The target is a zinc ribbon domain-containing protein from Eubacteriales.

Target sequence: MFEKLHSTSQYKIVEETANGRRYCFYCDVSKTAVFTTGPVCADSPETELLLAWGQARSYFNGCSECGRWIRDEAYNIDEMKCIECAPNKIIPRFCTDCGSPLESGTDRCPRCGRQPGNRVAAG

Starting binder: PFTRREKEFALEILKFKVEGEPELERFVEEAEEFVEAEFEEDPELVRRLLRRLMRELIIWRRRFRRAAQ

This is the structural model for those sequences.
């Protein structure tokens, strides 16, 4: 099972300081920032990344289908898969990613990805 | 149907969620004991339990991790 999981989510180094580099990890499905680490420094780039990911990992969920790392709002808990692999069939009265009334008539969920209005993500 | 691999995956993800929190780690260990004992008898009960636990931990983590950060 773990062999299917990616080693980390997508990330970028967003700052370099005297105390190390700061990593921002993104949800692989919604492409939104989930967690930005404090400064991390290690003897190798590979170790540095693993330490950084260790700070972020508990904010993510692993998709049992595709192995990607997913923020809570884009994760189908019942199937333990991302919403791309297992779209929510029983839609909450509001979108789990954005909080809008959802699918009770249309895709008024701004795709969870309208994110700019993001009552869930960026605040 | 809920498979053994899915059960194992769910347990591993739960362990990741609670890593470093002794009280929650103990709780997940107790849940694992139940799951291992019950899976062959009632896999769907185990599935529902694991989904419920994951939901509770996600809610807990969002609430407390945000407050702590």
């Amino acid at each position: 099972m773990f062999e299917k999981l990616h080693s980390t989510s997508q990330y970028k180094i967003v700052e370099e300081t005297a105390n190390g580099r700061r990593y921002c990890f993104y949800c692989d499905v919604s492409k939104t920032a989930v967690f930005t680490t404090g400064p991390v420094c290690a003897d190798s780039p590979e170790t540095e990344l693993l330490l950084a990911w260790g700070q972020a990992r508990s904010y993510f969920n692993g998709c049992s289908e595709c192995g990607r790392w997913i923020r809570d709002e884009a994760y189908n808990i019942d199937e333990m898969k991302c919403i791309e692999c297992a779209p929510n069939k029983i839609i909450p009265r509001f979108c789990t990613d954005c909080g809008s009334p959802l699918e009770s008539g249309t895709d008024r969920c701004p795709r969870c990805g309208r994110q700019p209005g993001n009552r869930v993500a960026a605040g | 149907p809920f498979t053994r691999r899915e059960k194992e995956f769910a347990l591993e993800i739960l362990k990741f969620k609670v890593e470093g929190e002794p009280e929650l780690e103990r709780f997940v260990e107790e849940a694992e004991e139940f799951v291992e004992a019950e899976f062959e008898e009632d896999p769907e009960l185990v599935r529902r339990l694991l989904r419920r636990l994951m939901r509770e931990l996600i809610i807990w983590r969002r609430r407390f991790r945000r407050a702590a950060q």

Every structure and binding outcome here was predicted by computation, and none was measured.

Round 1 made R5F, F9V and K17F in the starting binder, the first template. All told, the variant was predicted to bind more weakly, and it had no reliable pose. In the binder's first helix, R5 had only grazed target M1, but F9 had packed against target L5, G62, C63, S64 and M80. Binder K17 had hydrogen-bonded to target N61 and the backbone of S58 and F60, and paired with D72. Valine covers less surface than a ring and phenylalanine cannot make lysine's bonds, so either loss could have mattered.

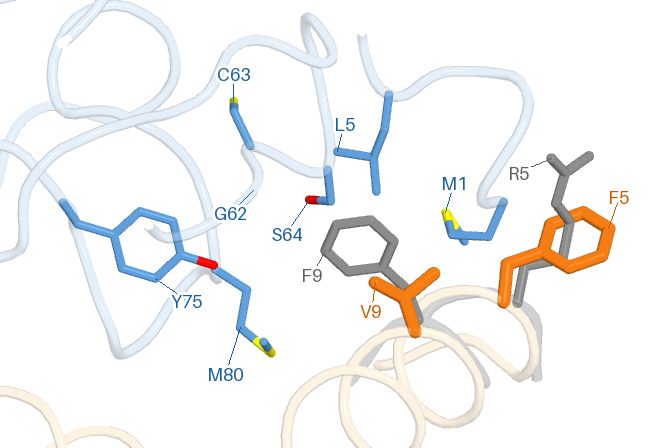
F9V and R5F overlaid on the earlier pose near target M1, L5 and M80, with old side chains gray, new ones orange and target residues blue. Each close-up shows one of several predicted models, with close polar atoms joined by dashes; some don't hold up in repeat predictions, and the text doesn't count them.

Round 2 tried I58T and R65A in the third helix. For this binder, the pair hindered predicted binding and left its placement uncertain. I58 had rested on target D72 and I77, while R65 had hydrogen-bonded to target S58 and leaned on Y59. Both replacements were smaller and may have fallen short of those partners.

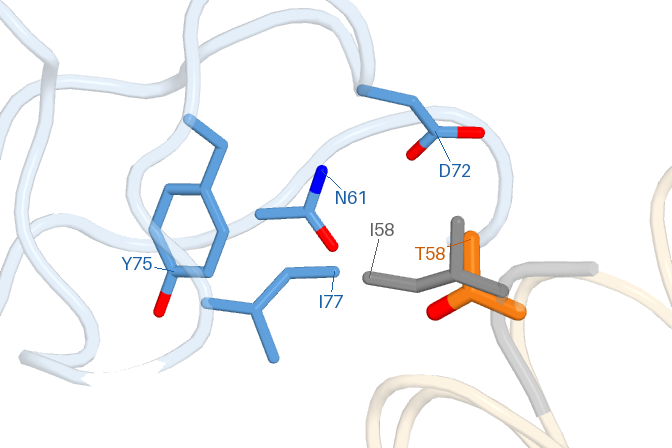
I58T overlaid on the earlier pose, with target N61, D72, Y75 and I77.

With K17S and R65T included in round 3, the binder was expected to underperform the template. No trustworthy pose emerged. Serine can hydrogen-bond, but it lacks the reach and charge that K17 had brought to the target backbone and D72. Threonine also shortened position 65, so the cause could not be pinned on one edit.

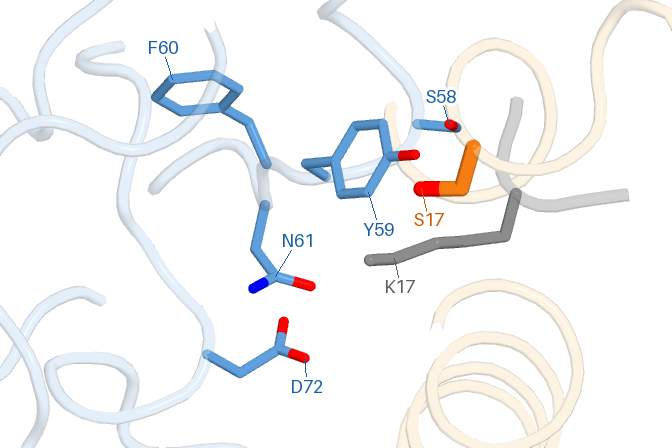
K17S with target S58, F60, N61 and D72.

Round 4 checked E6D and F9Q in silico, and they looked like a downgrade, with no dependable docking. Binder E6 had held no steady contact. That made F9Q the likelier culprit, since it put a polar amide where a ring had lain against target L5 and M80.

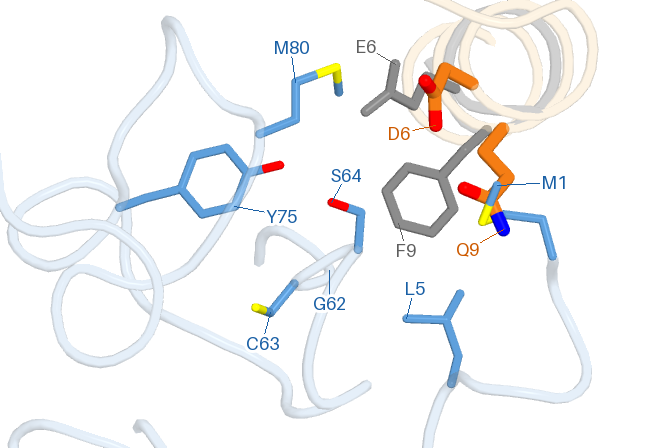
F9Q and E6D overlaid on the earlier pose near target L5, G62 and M80.

The round 5 binder, bearing I58S and Q69M, was predicted to stick worse than the template and could not be placed with confidence. Q69, at the binder's tail, had no lasting partner. Suspicion fell on position 58, where a small hydroxyl side chain again replaced the hydrocarbon covering target I77.

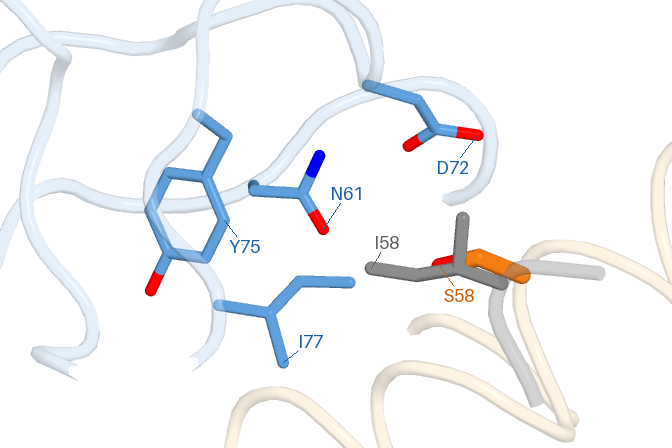
I58S with target N61, D72, Y75 and I77.

Round 6 combined K17N and R65F. All told, the variant bound more weakly in the model, and its pose was unresolved. Asparagine is short and neutral, probably a poor stand-in for lysine at target S58, F60 and D72. Phenylalanine, meanwhile, could not supply R65's hydrogen bond to target S58.

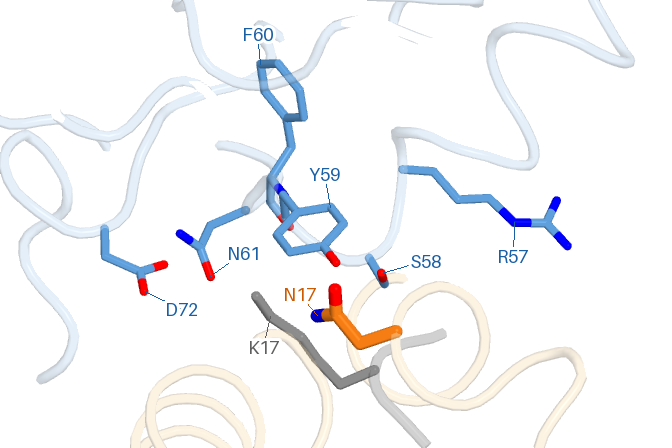
K17N with target S58, F60, N61 and D72.

In round 7, I13V and R62H together hindered predicted binding, again without a credible pose. Binder I13 had touched target M80, and R62 had formed a salt bridge with target E73. Valine offers less reach and histidine is mostly uncharged, so both contacts may have suffered.

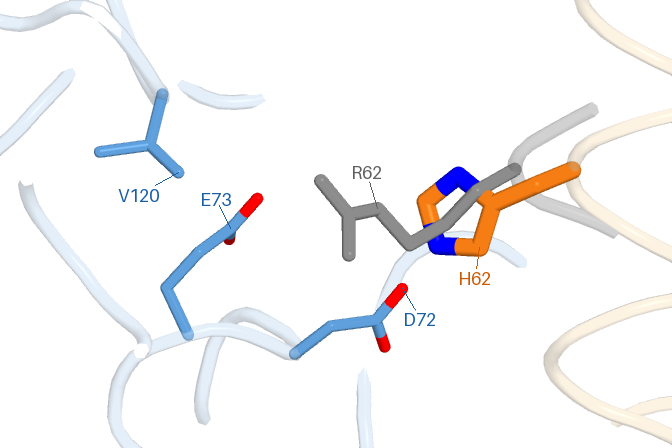
R62H overlaid on the earlier pose near target D72 and E73.

With I13Q, R51I and I58M included in round 8, the binder was expected to outbind the template by a wide margin. Q13 exchanged packing on target M80 for a hydrogen bond to the backbone of G62. I51 gave up arginine's salt bridge to target D78 but packed on both I77 and D78. The long, flexible M58 kept target D72 and I77 and also reached N61 and Y75.

Elsewhere, binder E6 and M54 settled against target M80, and binder R47 bonded to the backbone of D78. A better fit around target I77 and the new bond at G62 were both plausible contributors, though no edit was tested alone. This variant became the template.

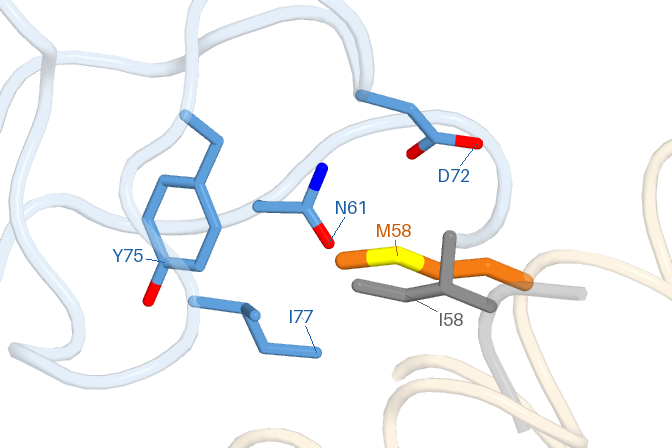
I58M with target N61, D72, Y75 and I77.

Round 9 checked I51K, R62Y and A68V computationally, and the set looked like a downgrade. K51 kept the packing on target I77 and D78 and restored the salt bridge to D78. Y62 only brushed the target, and V68 made no steady contact. However, binder K17 lost its bonds to the backbone of target S58 and F60, and binder M54 left target M80. The regained charge pair apparently could not offset those losses.

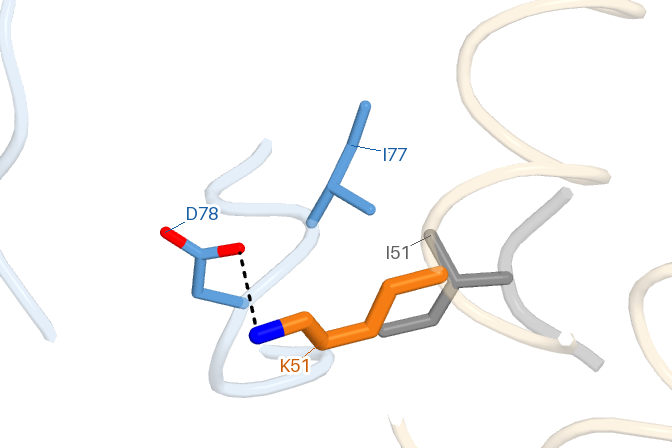
I51K with target I77 and D78.

The round 10 binder, bearing E19Q, A67H and Q69F, was predicted to stick worse than the template. In the loop after the first helix, E19 had formed a salt bridge with target R57. Q19 instead hydrogen-bonded to R57 and the backbone of target G54. Neither H67 nor F69 found a steady partner, which suggested that the lost negative charge had been worth more than the neutral bonds.

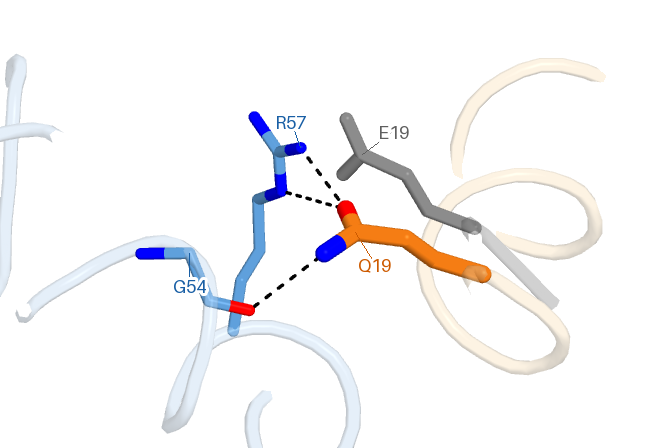
E19Q with target G54 and R57.

Round 11 paired R5F with R65F. All told, predicted binding was about the same, and the template stayed. F5 packed on target F2, as arginine had. F65 kept target Y59, added F35 and removed a positive charge from beside target R71, but binder R61 lost its hydrogen bond to Y59. Tolerance of these edits, albeit on a newer template, pointed toward the changes at positions 9 and 17 as the trouble in rounds 1 and 6.

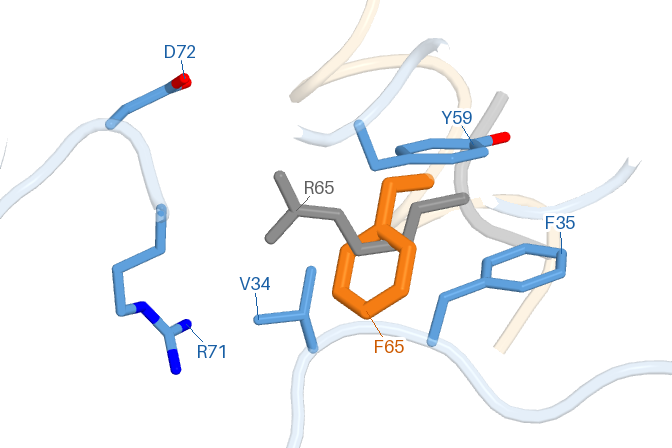
R65F with target V34, F35, Y59 and R71.

Round 12 introduced I51F, R62Y and R65Y. For this binder, the trio severely hindered predicted binding. F51 packed on target D78 and M80 but no longer on I77, Y62 had no steady contact, and Y65 left target Y59 for T96. Binder R5 also lost target F2, and K17 lost its backbone bonds to target S58 and F60. Changes so widespread suggested that the added rings had shifted the whole binder.

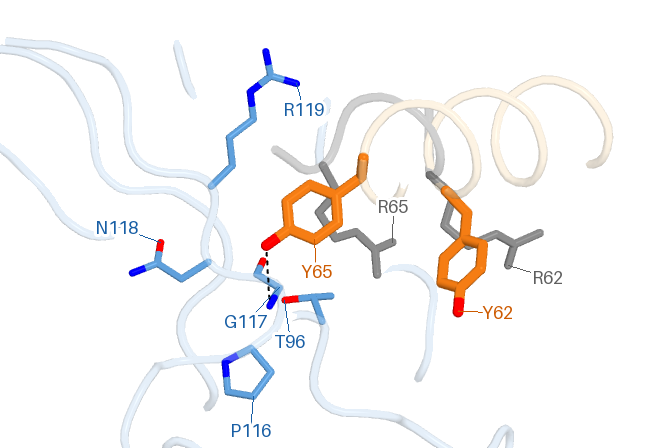
R65Y and R62Y near target T96 and P116 to R119, with the old binder overlaid on the new pose.

With R5E and F16I included in round 13, the binder was expected to outbind the template. E5 still packed on target F2, and I16 still packed on target R57 and W69. The only other change was the loss of binder R61's hydrogen bond to target Y59, so the contacts did not explain the gain. Both edits were carried into the new template.

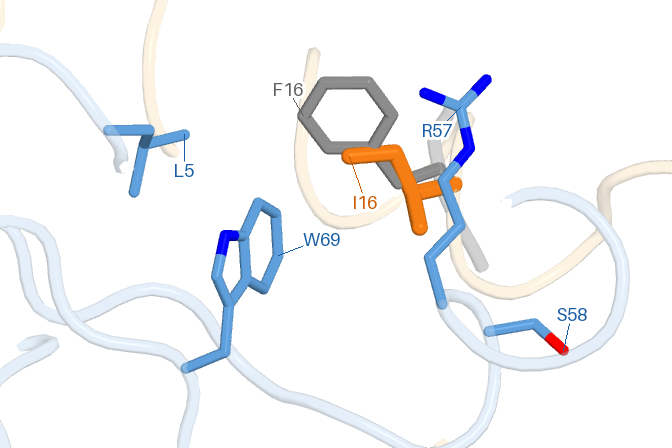
F16I with target L5, R57, S58 and W69.

Round 14 checked E6Q, A10L and R55L in silico, and they looked like a downgrade. Q6 kept target F2 and M80, and L10 pressed on M80, which alanine had only skimmed. L55 held target I77 but forfeited the salt bridge to D78. Binder M58 and I59 picked up target F94 and P101, while K17 gained a salt bridge to target D72 at the expense of its backbone bonds to S58 and F60. Extra bulk at position 10 or the missing charge at 55 may have nudged the binder out of place.

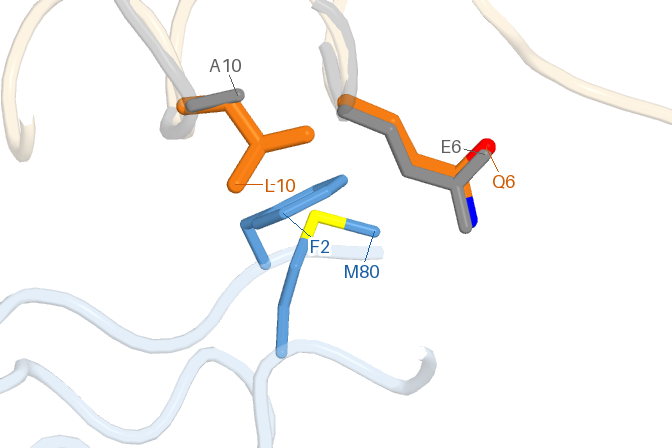
E6Q and A10L near target F2 and M80, with the old binder overlaid on the new pose.

The round 15 binder, bearing E6Q and F64Q, was predicted to stick better than the template and replaced it. Q6 lay against target F2 and M80, like the glutamate before it. Q64 hardly reached target Y59, where phenylalanine had packed. Binder R65 lost a salt bridge to target E73 but gained packing on F35, and binder E19 added packing on target R57. Removing the ring may have let R65 settle differently, though the contacts gave no clear cause. The result also made E6Q a less likely source of the round 14 loss.

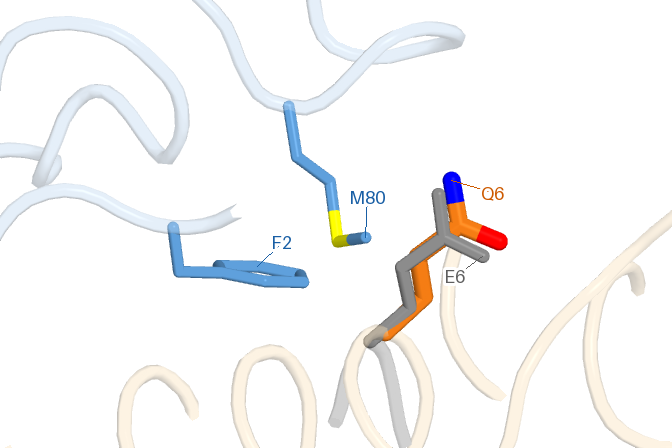
E6Q with target F2 and M80.

Round 16 tried E5D and R65H. All told, the variant bound no differently in the model and was not kept. D5 touched target M1 as well as F2. H65 retained target F35 and Y59, giving up arginine's packing and backbone bond at V34 but escaping the like charge of R71. These changes may have roughly cancelled.

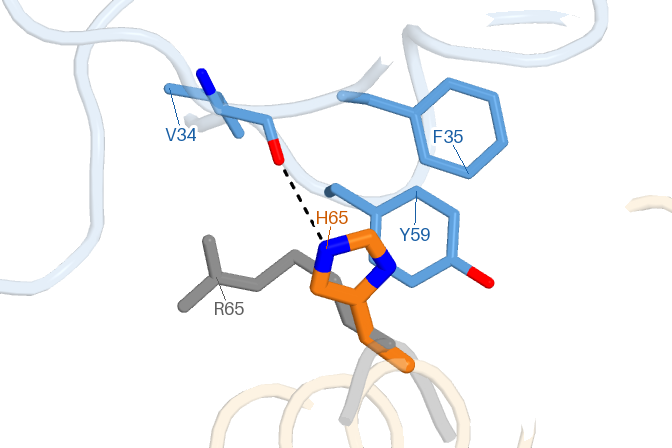
R65H near target V34, F35 and Y59, with the old binder overlaid on the new pose.

In round 17, the binder edits F2L and Q13R greatly hindered predicted binding. Position 2 only grazed target M80 with either side chain. R13 lost the hydrogen bond to the backbone of target G62 and lay against W69, which binder I16 no longer touched. Binder R62 gained a salt bridge to target E73, but the likelier driver was the longer arginine abandoning G62 and displacing I16.

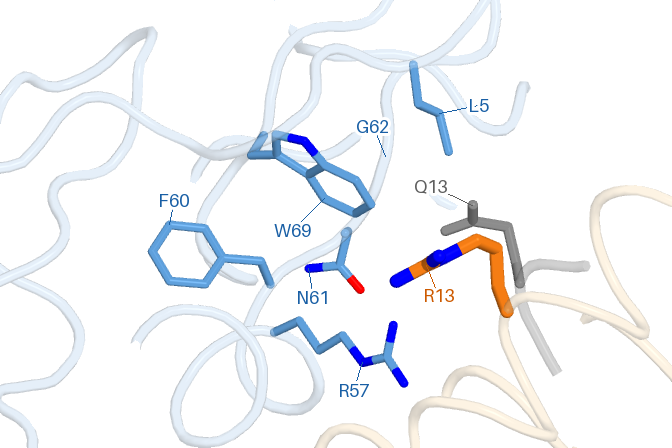
Q13R with target R57, N61, G62 and W69.

The best design overall came from round 15 and carried R5E, E6Q, I13Q, F16I, R51I, I58M and F64Q. It had a confidently modelled interface and was predicted to bind far better than the starting binder.

Final binder: PFTREQKEFALEQLKIKVEGEPELERFVEEAEEFVEAEFEEDPELVRRLLIRLMRELMIWRRRQRRAAQ

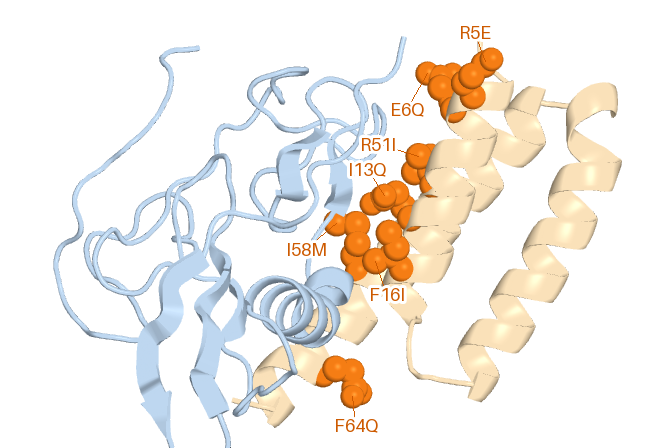
The final complex, with the target pale blue, the binder pale orange and side chains that differ from the start as orange spheres.

Since edits always came in groups, the preferences at single positions are inferences. On the binder's first helix, the predictions favor a large hydrophobic ring at 9 against target F2, L5 and M80, glutamine at 13 to bond with the backbone of G62, and isoleucine at 16 against R57 and W69. They favor lysine at 17 to reach target N61 and the backbone of S58 and F60, and an acid at 19 facing R57.

On the third helix, they favor covering target I77 with nonpolar side chains, namely I51, M54 and M58, flanked by arginines at 47, 55 and 62 that engage target D78 and D72. Position 65 did comparably with arginine, phenylalanine or histidine against target F35 and Y59, and position 5 also accepted varied chemistry.

The predictions argue against shrinking F9, replacing K17, short polar residues at 58, arginine at 13, and loading 51, 62 and 65 with aromatic rings together. Added salt bridges did not ensure better predicted binding, and every modelled pose that gave up K17's bonds to the target backbone fared worse.